# Nanobody edits against a DUF1902 domain-containing protein

The nanobody covers a surface of a DUF1902 domain-containing protein from Acetobacteraceae that includes helix, strand and loop, with hydrophobic side chains lying among acidic ones. All structures and effects on binding described here come from a prediction model, not from laboratory measurement.

Target sequence, possibly one domain of the full protein: MTKFTIRAHWDTDARVWWAESEDVPGLVAEAETHEALIADLRMIVPELLMLNTPEVHHDRMIMSIISDQAEEVSYA

Starting nanobody: QVQLQESGGGLVQPGGSLRLSCAASGRTFIRYPMGWFRQAPGKGREFVASIYSAGSRTDYTDSVKGRFTISRDNAKNTMYLQMNNLKPEDTATYYCARIINIDVLDRPEAADHWGQGTQVTVSS

Predicted starting complex, target first:
Amino acid sequence: MTKFTIRAHWDTDARVWWAESEDVPGLVAEAETHEALIADLRMIVPELLMLNTPEVHHDRMIMSIISDQAEEVSYA
Amino acid sequence: QVQLQESGGGLVQPGGSLRLSCAASGRTFIRYPMGWFRQAPGKGREFVASIYSAGSRTDYTDSVKGRFTISRDNAKNTMYLQMNNLKPEDTATYYCARIINIDVLDRPEAADHWGQGTQVTVSS
Repeated sequence: MTKFTIRAHWDTDARVWWAESEDVPGLVAEAETHEALIADLRMIVPELLMLNTPEVHHDRMIMSIISDQAEEVSYA
Repeated sequence: QVQLQESGGGLVQPGGSLRLSCAASGRTFIRYPMGWFRQAPGKGREFVASIYSAGSRTDYTDSVKGRFTISRDNAKNTMYLQMNNLKPEDTATYYCARIINIDVLDRPEAADHWGQGTQVTVSS
């Protein structure tokens, strides 16, 4: 079992989620919603691993997604 | 799978403008960064510009900053390169590419699919 940590960040100015990972060479992904980002990552991560690290075979792969979003709040 | 087709190249005078298009087929265009590369006769292929999948981030080689603008329309599966104030040194075959490794844009391993290329010639 190999675990790949993906870090997702909300960009307030661009209004997109974007993702990066030190465990998946070459990964960058962007989407307007968190749900869309996750759906894209399911397709992108296995493909990038095959393309960029073809010498490594993983029997069972797990994406561990850590997401960060800062929101300003105030009293009503 | 993924097929890429460039268009919009041609002969133009210095100072002129051209707009390149890259039509993509396949369902993975909108999930990946895309880029423009160029190759002059007798030289290696070099990075020109890249755009991330949602279009929010772009990058350019120094020699084209301020003159070239990359964009994409994911609804049409099309990427564009607007080239203004063209110079003779911009003469090259321009290729669009699907980027699979954003960390190595200066190497051909950055991309796994390439178009056939479109010729841009800047000459008086």

Numbering runs sequentially along each chain and follows no antibody scheme. At the start, the binder's CDR1 lies against target helix residues D40, M43, I44 and E47, and CDR2 gathers around target strand residue E30. CDR3 spans from target G26 and V28 to helix residues E47, L48, L51 and N52. Each round edits the working design, meaning the best so far, and is compared with it.

## Round 1: Y32Q

Y32Q appears strongly detrimental to predicted binding. In CDR1, Y32 rests on target I44 and hydrogen-bonds to E47. With glutamine, the model finds no reliable placement for the nanobody. Glutamine can still form hydrogen bonds, so the missing ring may be what matters. The edit is dropped.

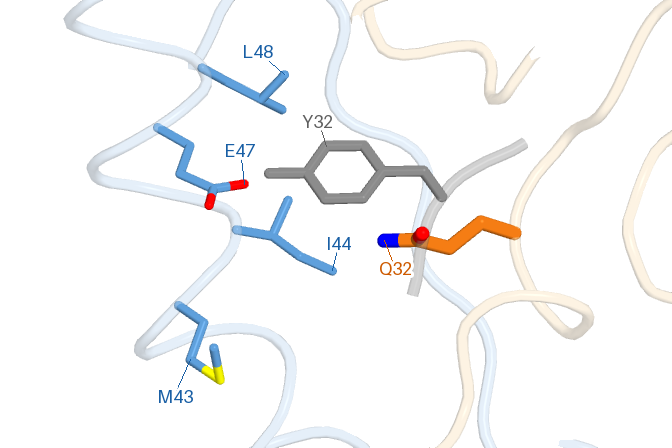
Y32Q beside target M43, I44, E47 and L48, with the old side chain gray, the new one orange and target residues blue. Each close-up shows one of several predicted models, with close polar atoms joined by dashes; the text goes by what most predictions agree on, which may be fewer bonds.

## Round 2: N101Y

For N101Y, predicted binding worsens sharply. N101 in CDR3 sits against target loop residue G26, and the tyrosine variant has no dependable bound arrangement. A glycine allows close approach, which may leave too little room for a large ring. N101 stays.

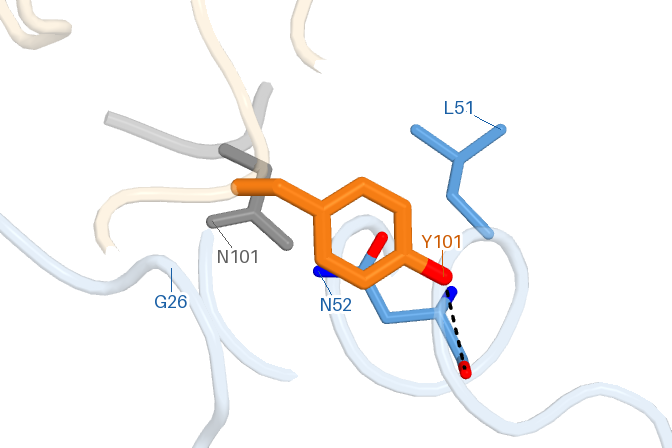
N101Y with target G26, L51 and N52.

## Round 3: I100L

With I100L, binding drops, per the model. I100 in CDR3 nestles against target L48 and L51 while its backbone hydrogen-bonds to N52. Leucine leaves the docking uncertain despite its equal size, suggesting that the position of the side chain's branch matters. The starting sequence remains the working design.

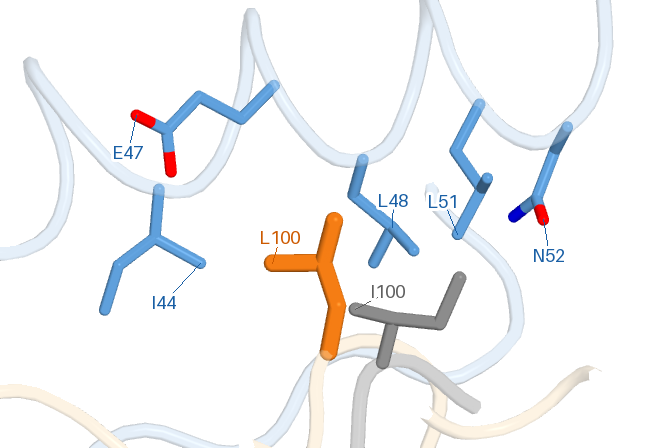
I100L with target I44, E47, L48, L51 and N52.

## Round 4: R31L

R31L appears beneficial to predicted binding. R31 in CDR1 lies across target D40, M43 and I44 and forms a salt bridge with D40. Leucine gives up the bridge but touches the same residues. A compact hydrophobic side chain probably suits the methionine and isoleucine well enough to outweigh the lost charge pair. R31L joins the working design.

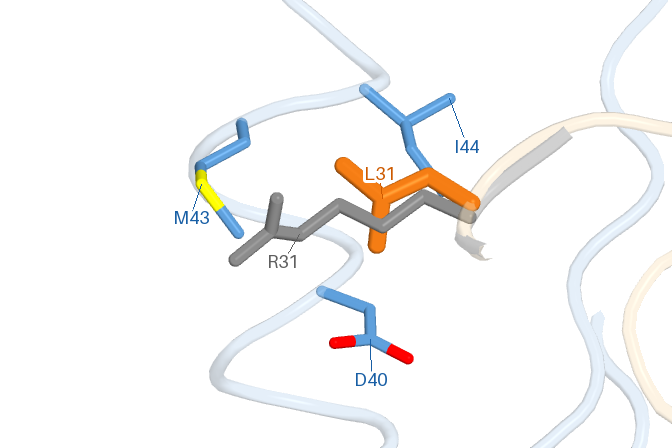
R31L with target D40, M43 and I44.

## Round 5: A54R

In the case of A54R, modelled binding improves. A54 in CDR2 touches target E30 and hydrogen-bonds to it through the binder backbone. Arginine keeps these contacts, reaches target A31 and forms salt bridges with E32 and D40. It also bonds to the backbone of E30, a link that binder S53 loses. A long, positive side chain seems well matched to this acidic patch, and A54R is carried forward.

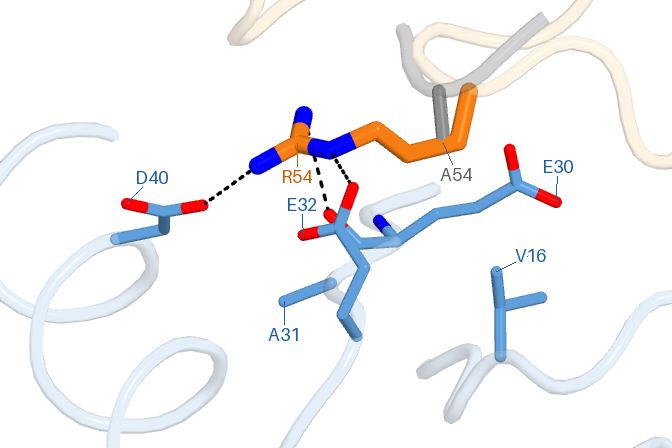
A54R with target V16, E30, A31, E32 and D40.

## Round 6: P33V

With P33V, binding falls, according to the model. P33 in CDR1 rests on target V28, whereas valine makes no lasting contact with the target. Binder Y32 also loses a contact it has with target L48 in the working design, while binder D112 gains one with L51. Proline's rigidity may help position the neighbouring tyrosine. P33 stays.

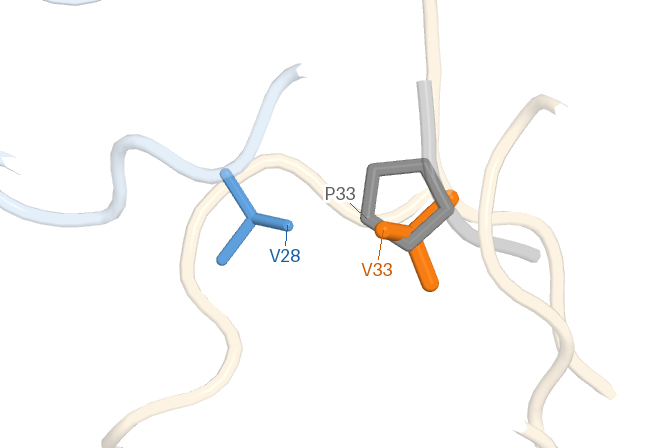
P33V with target V28.

## Round 7: Y32R and S53K

Together, Y32R and S53K appear highly detrimental to computed binding. R32 forms a salt bridge with target E47 but loses the tyrosine's packing against I44 and L48. In CDR2, K53 only grazes target E30, as serine does. The nanobody shifts, and its R54 loses both its packing against target E30 and A31 and its bond to the E30 backbone. Extra positive charge does not seem to replace close fit, though neither edit can be blamed alone. Both are dropped.

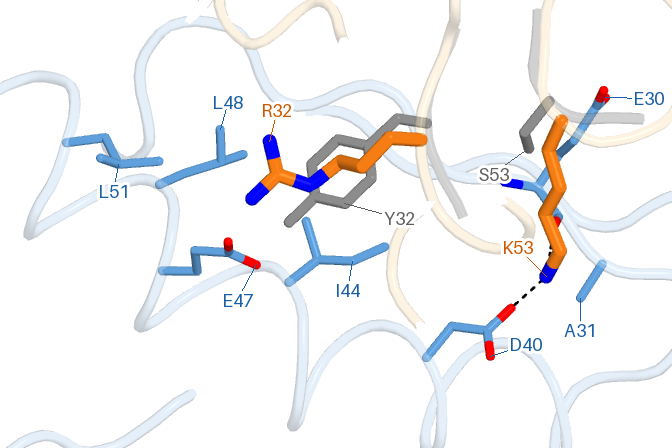
Y32R and S53K with target E30, A31, D40, I44, E47, L48 and L51.

## Round 8: Y52I and N101L

For Y52I with N101L, predicted binding worsens greatly. Y52 in CDR2 covers target V28 and E30, while isoleucine here reaches only E30. L101 merely brushes target G26 and N52, where asparagine sits against G26. The backbone of binder R54 also loses its hydrogen bond to E30. Both loops seem to loosen, and this round cannot divide the cost between them. Neither edit is kept.

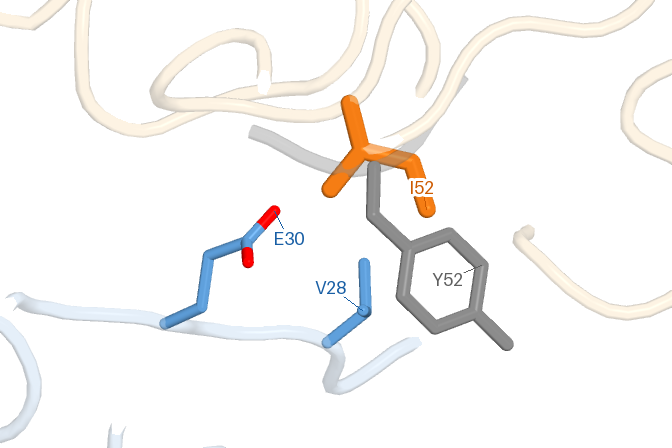
Y52I with target V28 and E30.

## Round 9: I102Q

With I102Q, binding holds about steady, per the model. Isoleucine and glutamine both lean on target V28 from CDR3, so this contact apparently tolerates a polar side chain. With no clear gain, the working design keeps I102.

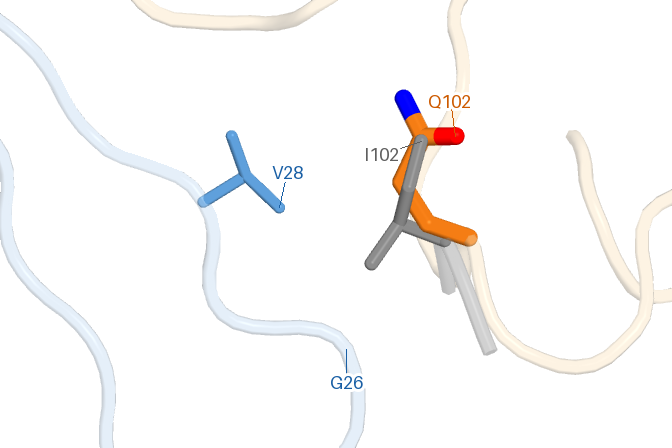
I102Q with target G26 and V28.

## Round 10: I100Y

I100Y appears detrimental to modelled binding. Tyrosine still meets target L48 and L51 and also presses against N52, but its backbone makes no hydrogen bond to N52. Next door, binder N101 comes away from target G26. The bulky ring probably displaces this stretch of CDR3. The edit is dropped.

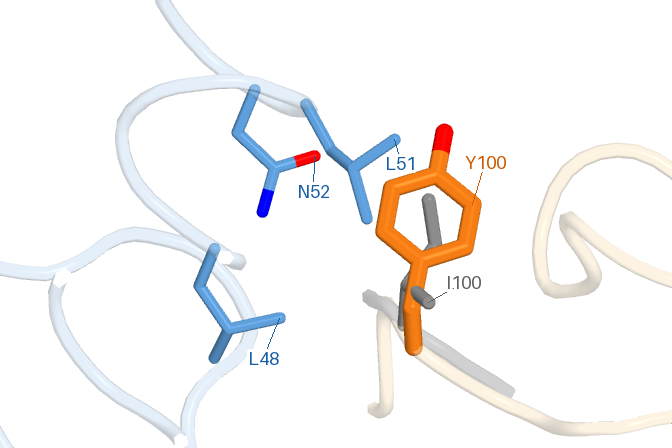
I100Y with target L48, L51 and N52.

## Round 11: P33F

In the case of P33F, computed binding worsens severely. Phenylalanine keeps proline's contact with target V28, yet binder Y32 loses target L48, as it does with P33V. Touching V28 is evidently not enough, and both results suggest that proline shapes CDR1. P33 is retained.

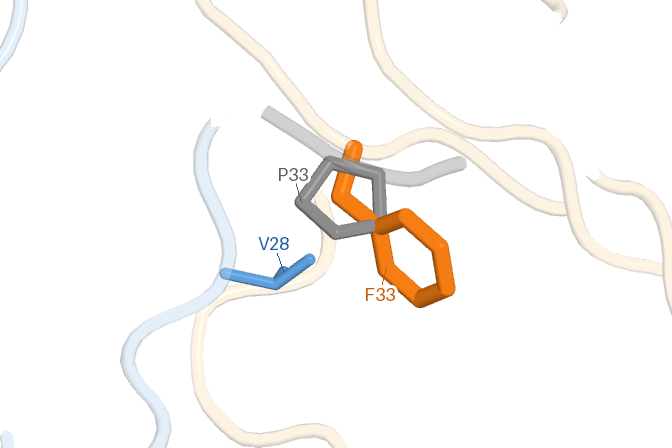
P33F with target V28.

## Round 12: R54N

With R54N, binding drops steeply in the prediction. The nanobody has no trustworthy placement, so the new contacts cannot be read. Asparagine is short and neutral and cannot reproduce arginine's salt bridges with target E32 and D40. That may be only part of the reason, since the starting design docks with alanine here. R54 stays.

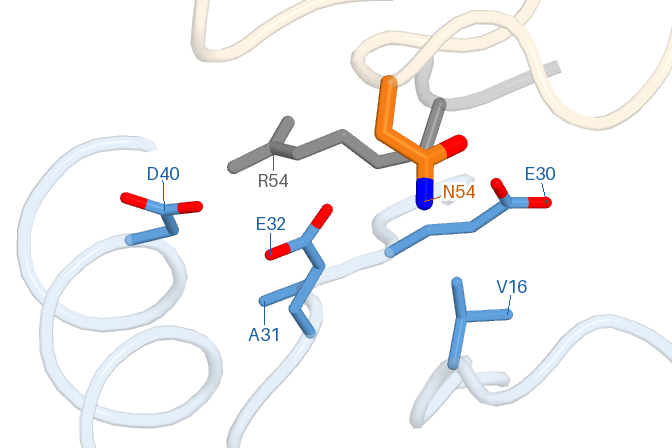
R54N with target V16, E30, A31, E32 and D40.

## Round 13: L31Y and R98P

L31Y with R98P appears detrimental to predicted binding. Y31 covers target D40, M43 and I44, as leucine does. In CDR3, proline removes the salt bridge from R98 to target E47 and has no stable target contact of its own, while binder D112 picks up target L51. The lost bridge is a plausible cause, but the edits are not separated. Both are discarded.

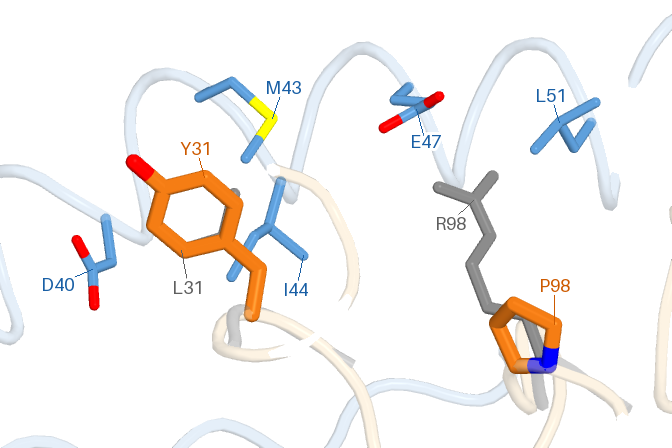
L31Y and R98P with target D40, M43, I44, E47 and L51.

## Round 14: Y32H and Y52E

For Y32H with Y52E, modelled binding worsens sharply. In the working design, Y32 engages target I44, E47 and L48, and Y52 covers V28 and E30. The variant yields no convincing complex. Histidine offers less hydrophobic surface, and glutamate may be repelled by target E30, so either could contribute. The working design is unchanged.

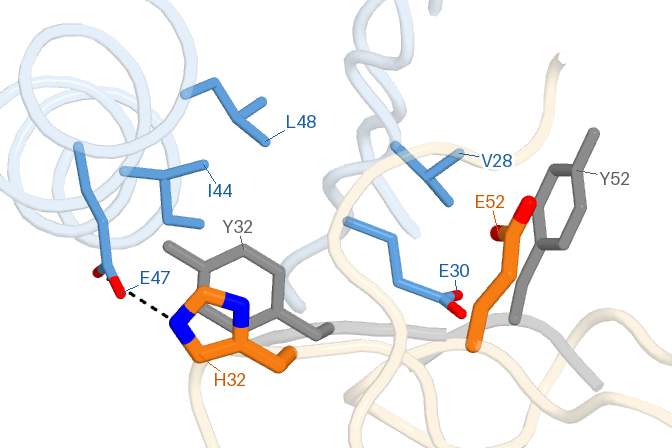
Y32H and Y52E with target V28, E30, I44, E47 and L48.

## Round 15: R54N and I100T

With R54N and I100T, binding falls a long way, per the model. The docking is again unresolved. The pair removes the positive charge beside target E32 and D40 and introduces a hydroxyl at the position facing L48 and L51. R54N alone already causes a large predicted loss, so little can be concluded about threonine. Neither edit is kept.

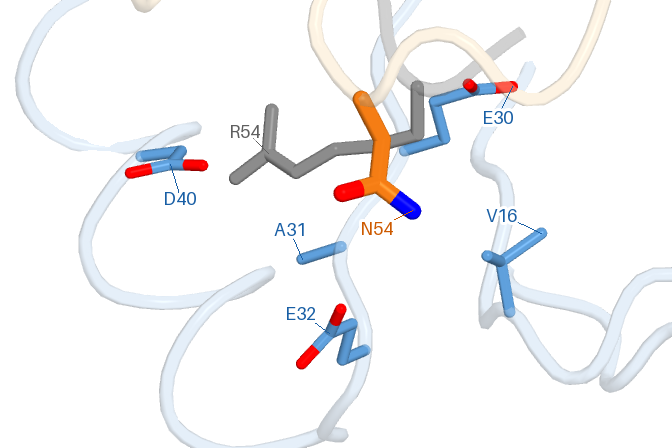
R54N with target V16, E30, A31, E32 and D40.

## Round 16: Y52I

Y52I alone appears detrimental to computed binding. Isoleucine still touches target V28 and E30, but nearby hydrogen bonds rearrange: binder R54 loses its bond to the E30 backbone, and the backbone of binder S56 gains one to E30. A flat ring may seat CDR2 better. The loss is milder than in round 8, suggesting that N101L adds to the harm there. The edit is dropped.

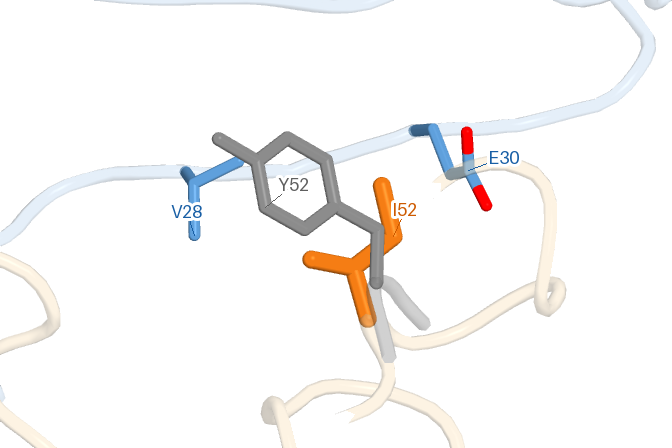
Y52I with target V28 and E30.

## Round 17: Y52W and I100V

For Y52W with I100V, predicted binding improves. Tryptophan keeps target V28 and E30 and extends to strand residue W18. Valine, smaller than isoleucine but likewise branched at the beta carbon, preserves the contacts with target L48 and L51 and the backbone hydrogen bond to N52. The added aromatic contact is a likely contributor, although neither edit is tested alone. Both enter the working design.

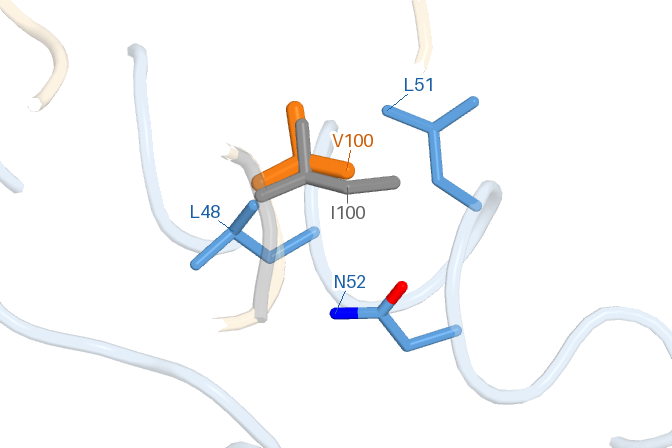
I100V with target L48, L51 and N52.

## Round 18: R98Y and V100L

With R98Y and V100L, binding drops heavily, according to the model. Y98 loses the salt bridge with target E47 and finds no lasting partner on the target. L100 keeps target L48 and the backbone bond to N52 but lets go of L51. Binder D112 no longer sits near the like-charged E47, a relief that evidently does not compensate. The result echoes rounds 3 and 13 without isolating either edit, and both are dropped.

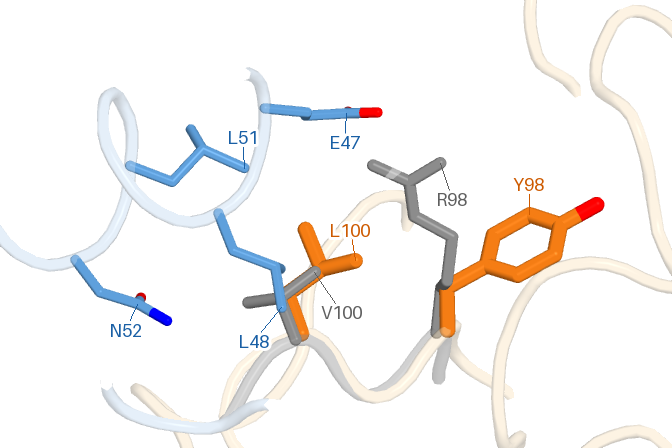
V100L and R98Y with target E47, L48, L51 and N52.

## Round 19: D112S

D112S appears largely inconsequential for predicted binding. D112 in CDR3 rests against target L51 with its negative charge close to E47. Serine removes that charge but only skims L51, so reduced repulsion and lost packing may cancel. D112 stays.

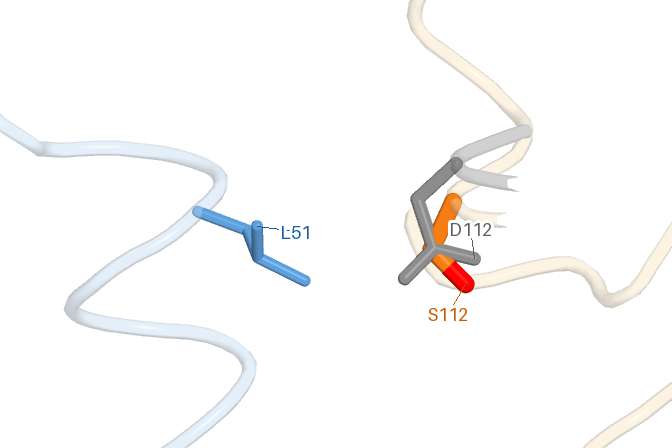
D112S with target L51.

## The design with R31L, Y52W, A54R and I100V

The best design overall is the working design from round 17, with much better predicted binding than the start.

Final nanobody: QVQLQESGGGLVQPGGSLRLSCAASGRTFILYPMGWFRQAPGKGREFVASIWSRGSRTDYTDSVKGRFTISRDNAKNTMYLQMNNLKPEDTATYYCARIVNIDVLDRPEAADHWGQGTQVTVSS

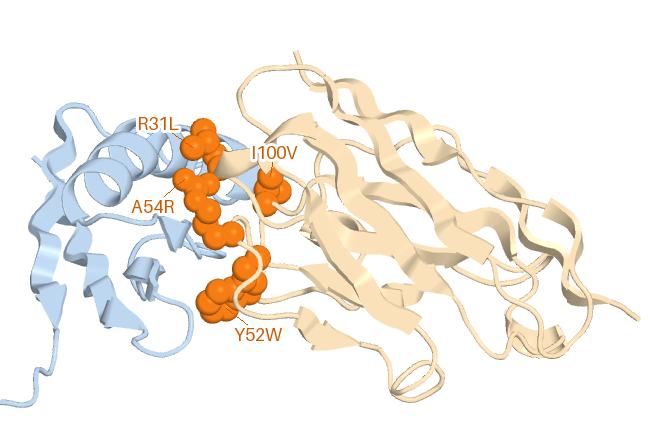
The whole final complex, with the target pale blue, the binder pale orange and the side chains changed by R31L, Y52W, A54R and I100V as orange spheres.

## What this target wants from a binder

Along the target helix, the predictions favor closely fitted hydrophobic side chains. These are leucine at binder position 31 against M43 and I44, tyrosine at 32 against I44, and valine or isoleucine at 100 against L48 and L51, with its backbone bonded to N52. Binder Y32 and R98 give target E47 a hydrogen bond and a salt bridge.

On the strand and loop side, they favor a large aromatic at binder position 52, with tryptophan spanning target W18, V28 and E30. They also favor arginine at 54, which in the final model retains its salt bridge with target E32, though not with D40. Binder residues 53 to 56 hydrogen-bond to target E30. Binder P33 and N101 are best kept, while positions 102 and 112 tolerate the polar replacements tried.

The predictions argue against leucine or tyrosine at binder position 100, bulk at 101, removal of the rings at 32 and 52, and, less certainly, loss of R98. Although the site is acidic, they favor added positive charge only where it reaches a partner while preserving the existing packing.